# Mutating a nanobody against an Aspergillaceae peptidase S1 domain-containing protein

Target, a peptidase S1 domain-containing protein from Aspergillaceae: MKPVKVLGNLLYFLPLLTQSVDAIVGGSDASANAAPFTAAVISSTVFGDSYICAGSLISSNTVLTTAGCADGSSASSLKVRVGSLEHAAGGRLIQVVKVIQHPNYNRNTRDSDFAILHLASSVADIEPVAISEQATITGAPVSLYGWGLTGKLSTENARVLQRLDSTFISADDCNPVWSDVNPVTGNMNCDAAPEKQQGSCDRDQGGPVISEAGELVGLIGYYNYCEQSSNGRPDVNNDPLSASDWITQNTI

Starting nanobody, numbered sequentially along the chain: EVQLVESGGGLVQPGGSLTLSCAASGFLFMMENMAWYRQAPGKKRELVAGITSSGITAYDDSVKGRFTISRDNAKNSVYLQMNSLRAEDTAVYYCARVRFLSDDDEDAVWGQGTLVTVSS

Folding the sequences together gives this model.
Amino acid sequence: MKPVKVLGNLLYFLPLLTQSVDAIVGGSDASANAAPFTAAVISSTVFGDSYICAGSLISSNTVLTTAGCADGSSASSLKVRVGSLEHAAGGRLIQVVKVIQHPNYNRNTRDSDFAILHLASSVADIEPVAISEQATITGAPVSLYGWGLTGKLSTENARVLQRLDSTFISADDCNPVWSDVNPVTGNMNCDAAPEKQQGSCDRDQGGPVISEAGELVGLIGYYNYCEQSSNGRPDVNNDPLSASDWITQNTI
Amino acid sequence: EVQLVESGGGLVQPGGSLTLSCAASGFLFMMENMAWYRQAPGKKRELVAGITSSGITAYDDSVKGRFTISRDNAKNSVYLQMNSLRAEDTAVYYCARVRFLSDDDEDAVWGQGTLVTVSS
């Protein structure tokens, strides 16, 4: 649909600045080995297929994402791409057969923002991510992954999966900074990137937050503004440990 | 409690302009898509313009080039600038929180509406 608008006379004097379309504002291209369990959630609408959010393979047949991402969608309108660094190409595109929203999800506060997707086909060649069984502490390094927008002025998702190294913040430490806008509950945690102009943005939701040990400690949730996790309010994530019984019950 | 409060409606001459405002509360406004709909007497409510959480806009063909939707996340507000108004723009205008930018979004949350009347 839309032509690229940055192409004027500048193209004649410089190599095409294909600024890597850095989703997760200020991220970098992920290597193929970093988060292979990362899944692209795809909506099939009358307008065609489009990437809407990220998720994580947690078993050969189950993807964990946010309730906000899947809210209002039937299983028949959703597919998941696994095994690709690109949300739009490669890997395997698999039909979703069931959407299970966490029963306590609150759209207004984003509390309990979890959904589970059951896949029509088994994924045997990608190791699912393990959910951390221990609470993570403030100051621990984490990595975020997603294909979302590269900034608040961007209209495009990142083509290639992006990684951002960040610092974990517990709900108890995060909530005082957020509570005048929205509570950060025990079902949540936070992170702050080390530099200005970094953090989660639109359509990063559901993306994995990964500990040094390679375990899932969060699902990207919400933020006050893109680009402000380091010098505004931290970005807020959903804490899968808080929902571990529900997740186990619904994993196939 | 989710609330959407519209203002700025009124009587205006053909060719005139109005700015509608909608103040939102009770939800994470910056994470939600917002839209303006209108309903003329005896007609179905129709999408006029929408704006996503990231600022991407869409317009009904009948208002393209005349109306501009915008948002201010710091003020939890969405706006509709209406220029070159015509008699057929006469309707009650509703602010909505929407999941999809469509005429029949069943998950939409609506404001009370503000009347715009375009007549000489």

All structures and outcomes described here were predicted by computation, and none was measured.

1. Predicted binding by the variant with binder leucine 28 to histidine, isoleucine 56 to leucine and arginine 97 to valine trailed far behind that of the parent sequence. Leu28 had rested against target Arg110, Asn182 and Tyr222, and Arg97 had hydrogen-bonded to target Asn108, while Ile56 had no stable partner. The variant could not be placed reliably, so damage at 28 or 97 was only a suspicion.

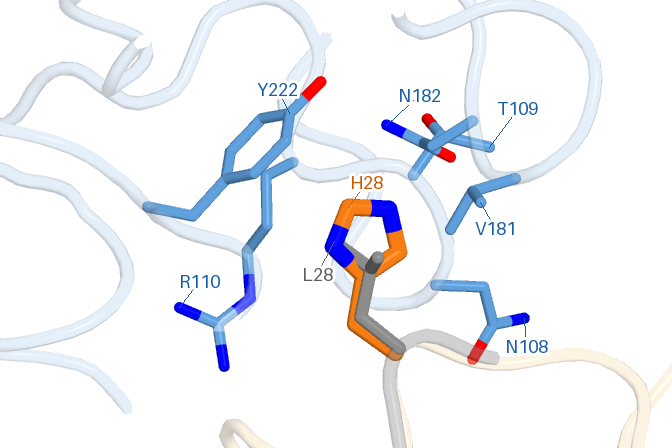
Leucine 28 to histidine, overlaid on the parent pose, with the old side chain gray, the new one orange and target residues, including Arg110, Asn182 and Tyr222, blue. Each close-up shows one of several predicted models, with close polar atoms joined by dashes; the text counts only contacts that most of the models share.

2. Next came binder glycine 26 to arginine, arginine 97 to proline and phenylalanine 100 to tryptophan, which sharply diminished modelled binding. Gly26 and Phe100 had only grazed target Asn108 and Gly72, respectively. No dependable complex emerged, but proline could not have supplied Arg97's side-chain hydrogen bonding and may have distorted the base of CDR3.

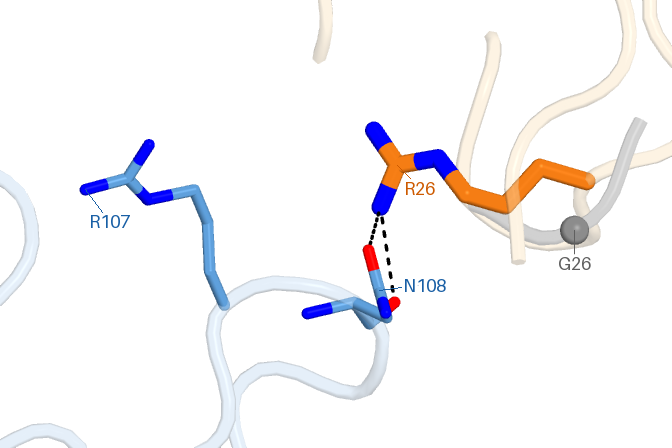
Glycine 26 to arginine, near target Arg107 and Asn108.

3. The arginine 99 to tyrosine variant was predicted to be about as good a binder as the parent sequence, which was retained. Binder Arg99 had formed a salt bridge with target Asp71 while lying close to the positive target Arg107. Tyrosine packed against and hydrogen-bonded to both, plausibly making up for the lost ion pair.

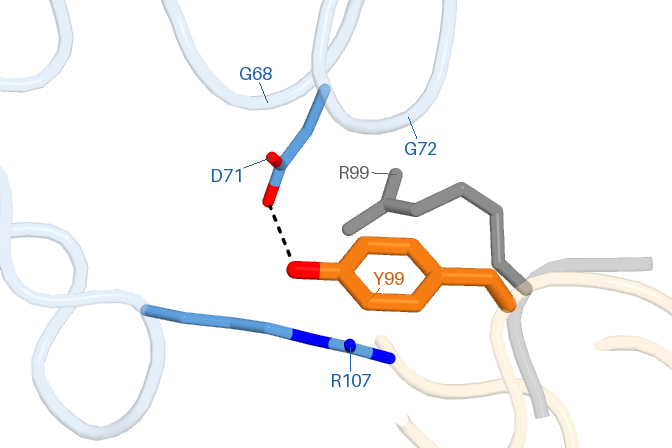
Arginine 99 to tyrosine, with target Asp71, Gly72 and Arg107.

4. With binder methionine 30 to isoleucine, computed binding surpassed that of the parent sequence, and the mutation was kept. Both side chains lay against target Trp178 and Asn224, while binder Leu28 lost its packing against target Arg110. The contacts did not explain the gain, though a stiffer, branched hydrophobe may have suited the tryptophan surface better.

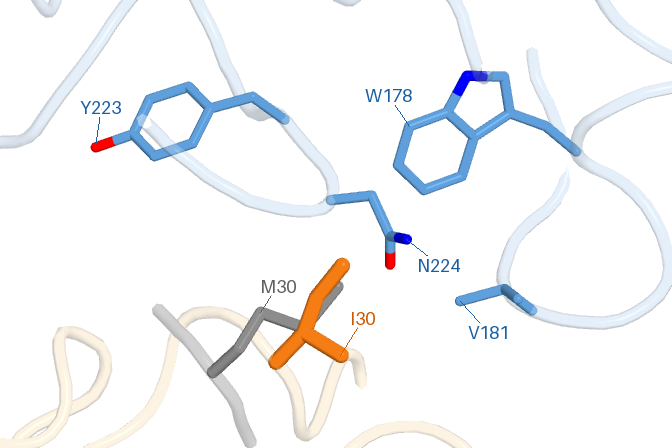
Methionine 30 to isoleucine, with target Trp178, Val181, Tyr223 and Asn224.

5. Binder glycine 26 to histidine, phenylalanine 27 to histidine and leucine 28 to tyrosine were examined together, and predicted binding fell steeply. Phe27 had leaned on target Asn108, and Leu28 had shared a main-chain hydrogen bond with that residue while packing against target Asn182 and Tyr222. This stretch of CDR1 may have lacked room for added rings, but there was no trustworthy pose to check.

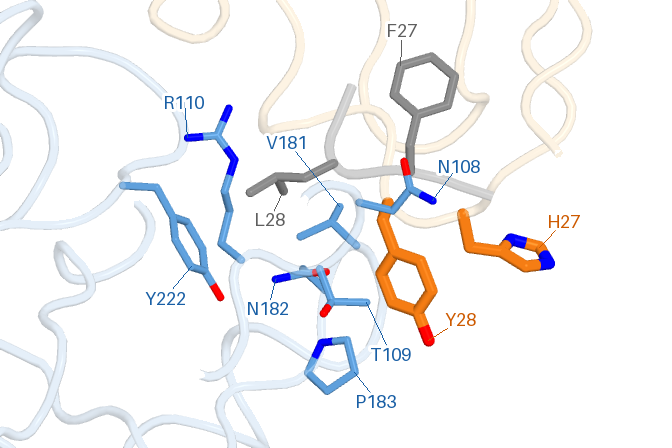
Leucine 28 to tyrosine and phenylalanine 27 to histidine, near target Asn108, Asn182 and Tyr222.

6. The serine 102 to threonine variant was expected to bind about as well as the parent sequence and was not adopted. Neither small hydroxyl side chain at this binder position engaged the target consistently, which fitted the neutral result.

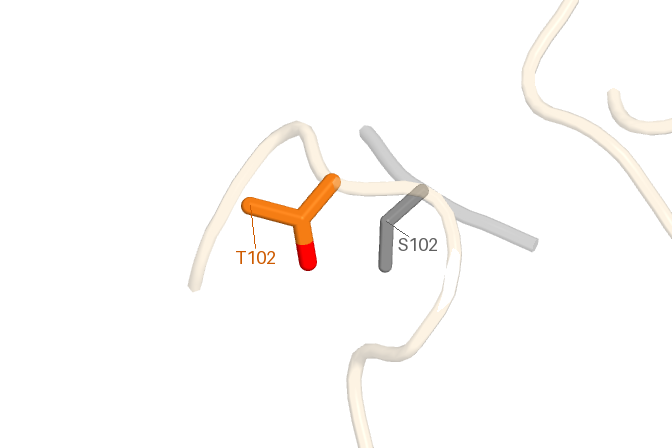
Serine 102 to threonine, with no target residue near enough to draw.

7. For binder glycine 26 to glutamate, leucine 28 to tyrosine and serine 54 to leucine, modelled binding fell far short of that of the parent sequence. Ser54 in CDR2 had hydrogen-bonded to target Asp202, and a leucine side chain offered that carboxylate no donor. Leu28 was also replaced again, and with the binding geometry unresolved, the effects could not be separated.

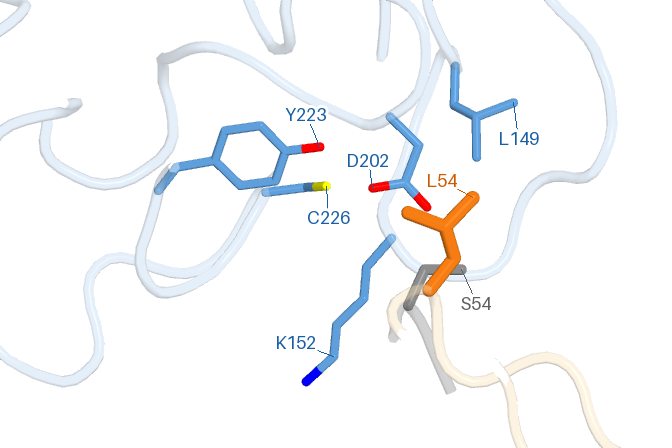
Serine 54 to leucine, overlaid on the parent pose, near target Leu149, Lys152 and Asp202.

8. This variant combined binder phenylalanine 27 to tyrosine, serine 54 to glutamate, glycine 55 to phenylalanine and arginine 99 to tryptophan. Computed binding was greatly diminished. In the parent arrangement, Glu54 would have faced the like charge of target Asp202, and Trp99 would have forfeited the salt bridge to target Asp71. Both explanations remained inferences, since the variant found no convincing orientation.

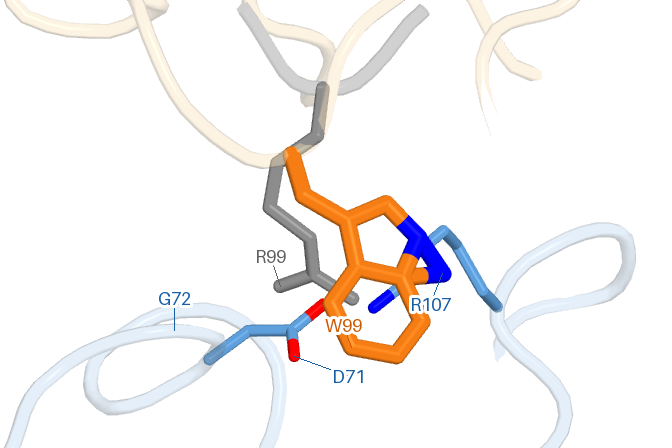
Arginine 99 to tryptophan, with target Asp71, Gly72 and Arg107.

9. The nanobody with phenylalanine 27 to threonine, serine 53 to threonine, serine 54 to threonine and glycine 55 to arginine was a much worse predicted binder than the parent sequence. Its placement was uncertain. It lacked the ring that had met target Asn108, and although Thr54 retained a hydroxyl, three enlarged neighbours may have crowded CDR2 beside target Asp202.

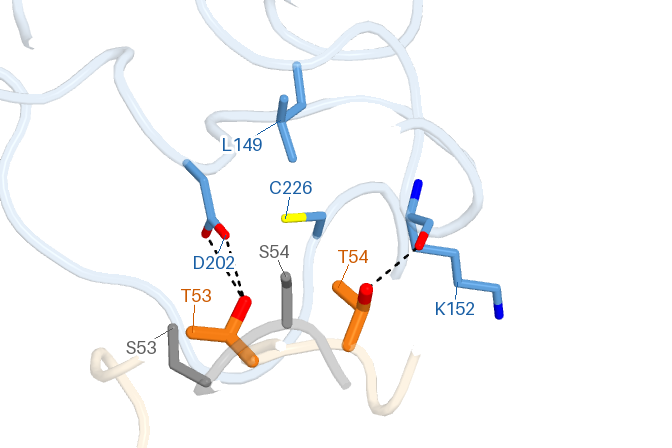
Serines 53 and 54 to threonine, near target Leu149, Lys152 and Asp202.

10. With binder leucine 28 to alanine, isoleucine 30 to asparagine, glutamate 32 to tyrosine and arginine 97 to glutamate, expected binding lagged far behind that of the parent sequence. Glu32 had formed salt bridges with target Arg107 and Arg110. No reliable structure resulted, but removing that charge along with the hydrophobic packing at 28 and 30 probably stripped away much of CDR1's grip.

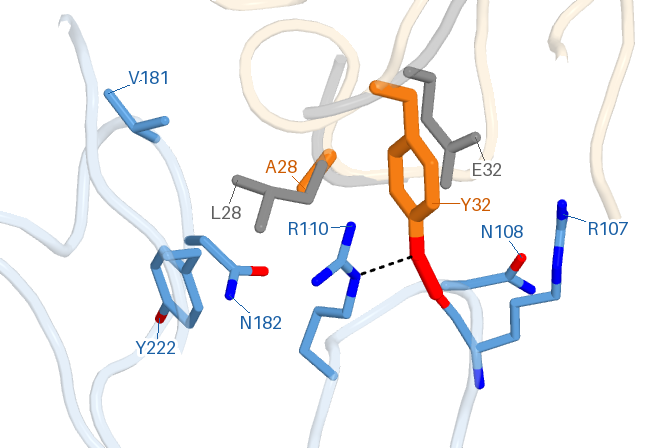
Leucine 28 to alanine and glutamate 32 to tyrosine, near target Arg107, Arg110, Asn182 and Tyr222.

11. Binder asparagine 33 to aspartate, arginine 99 to leucine and serine 102 to threonine came next. They enhanced predicted binding and were all carried forward. Leu99 gave up arginine's salt bridge and hydrogen bond to target Asp71, but packed against target Asp71 and Arg107 without charge repulsion. Asp33 and Thr102 made no persistent contact. Because the uncharged Tyr99 had been neutral, relief of repulsion seemed an incomplete explanation; leucine's shape or longer-range attraction from Asp33 may have contributed.

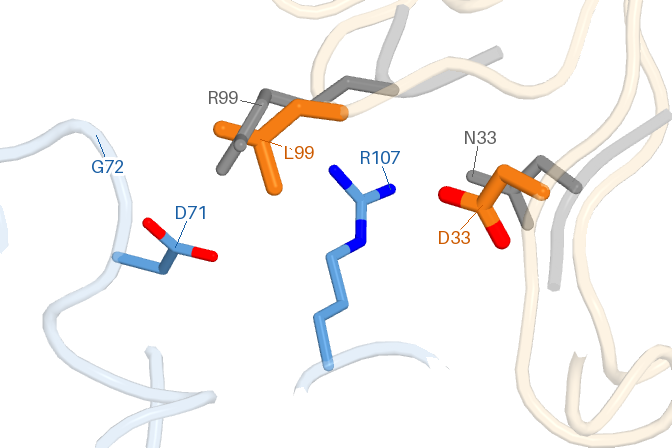
Arginine 99 to leucine and asparagine 33 to aspartate, with target Asp71, Gly72 and Arg107.

12. The nanobody with isoleucine 56 to aspartate, valine 98 to proline and leucine 99 to isoleucine was modelled as a worse binder than the parent sequence. Ile56 had packed against target Thr155, which Asp56 merely brushed. Val98's backbone hydrogen bond to target Arg107 disappeared, and Ile99 left target Asp71 and scarcely reached Arg107. Binder Asn73 also came off target Tyr225, suggesting a general loosening.

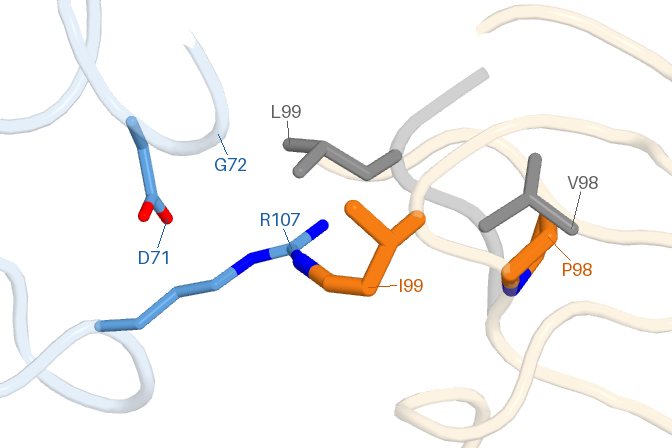
Leucine 99 to isoleucine and valine 98 to proline, with target Asp71, Gly72 and Arg107.

13. With binder alanine 58 to isoleucine, valine 98 to proline, phenylalanine 100 to lysine and glutamate 106 to proline, computed binding exceeded that of the parent sequence, and all four were kept. This time Pro98 preserved the backbone hydrogen bond to target Arg107, so proline itself was compatible with it. Lys100 lay against target Gly72 as phenylalanine had, Ile58 and Pro106 had no regular partners, and binder Asn73 again left target Tyr225. These contacts left the gain unexplained, although the prolines may have stiffened CDR3.

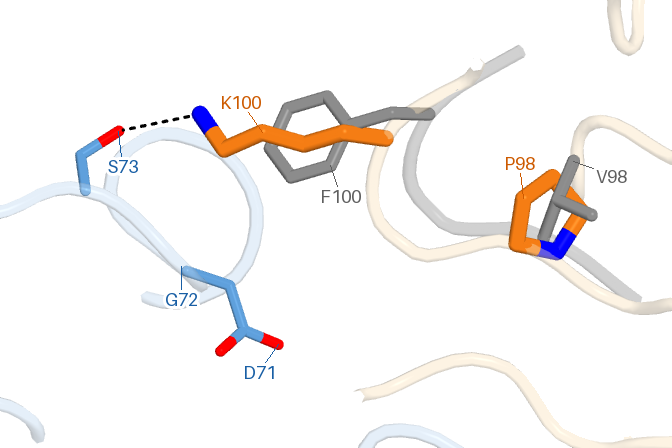
Phenylalanine 100 to lysine and valine 98 to proline, with target Asp71, Gly72 and Ser73.

14. Binder aspartate 107 to lysine left predicted binding essentially unaffected, and the parent sequence stood. The aspartate had only skimmed target Arg107 and the lysine made no lasting contact, so the position was probably too peripheral for its charge to matter.

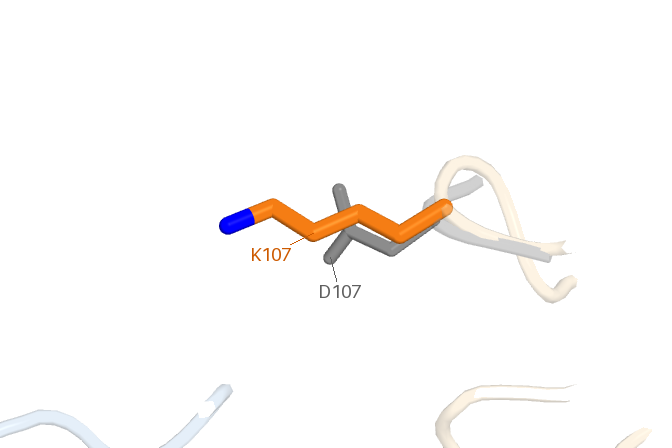
Binder aspartate 107 to lysine, with no target residue near enough to draw.

The best design was variant 13, predicted to bind far better than the starting nanobody, with moderate confidence in its interface: EVQLVESGGGLVQPGGSLTLSCAASGFLFIMEDMAWYRQAPGKKRELVAGITSSGITIYDDSVKGRFTISRDNAKNSVYLQMNSLRAEDTAVYYCARPLKLTDDDPDAVWGQGTLVTVSS

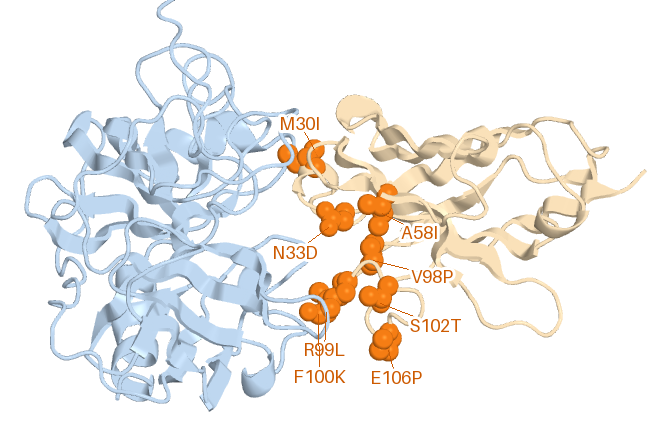
The final complex, with the target pale blue, the binder pale orange and side chains that differ from the start as orange spheres.

The predictions favored a largely hydrophobic CDR1: Phe27 against target Asn108, Leu28 against target Asn182 and Tyr222, Met31 against target Tyr222 and Tyr223, and Ile30 against target Trp178 and Asn224. Ile30 was the only gain traced to a single mutation. The favored designs also kept acidic Glu32 paired with target Arg107 and Arg110, small polar Ser54 at target Asp202, hydrophobic Ile56 on target Thr155, and Arg97 hydrogen-bonded to target Asn108. Further along CDR3, the best design offered target Arg107 a backbone hydrogen bond from position 98 and set an uncharged leucine at 99 against target Asp71.

The predictions argued against combined mutations reaching into binder positions 26 to 28. Every large loss included one, usually alongside a replacement of Ser54 or Arg97, although none of these positions was tested alone.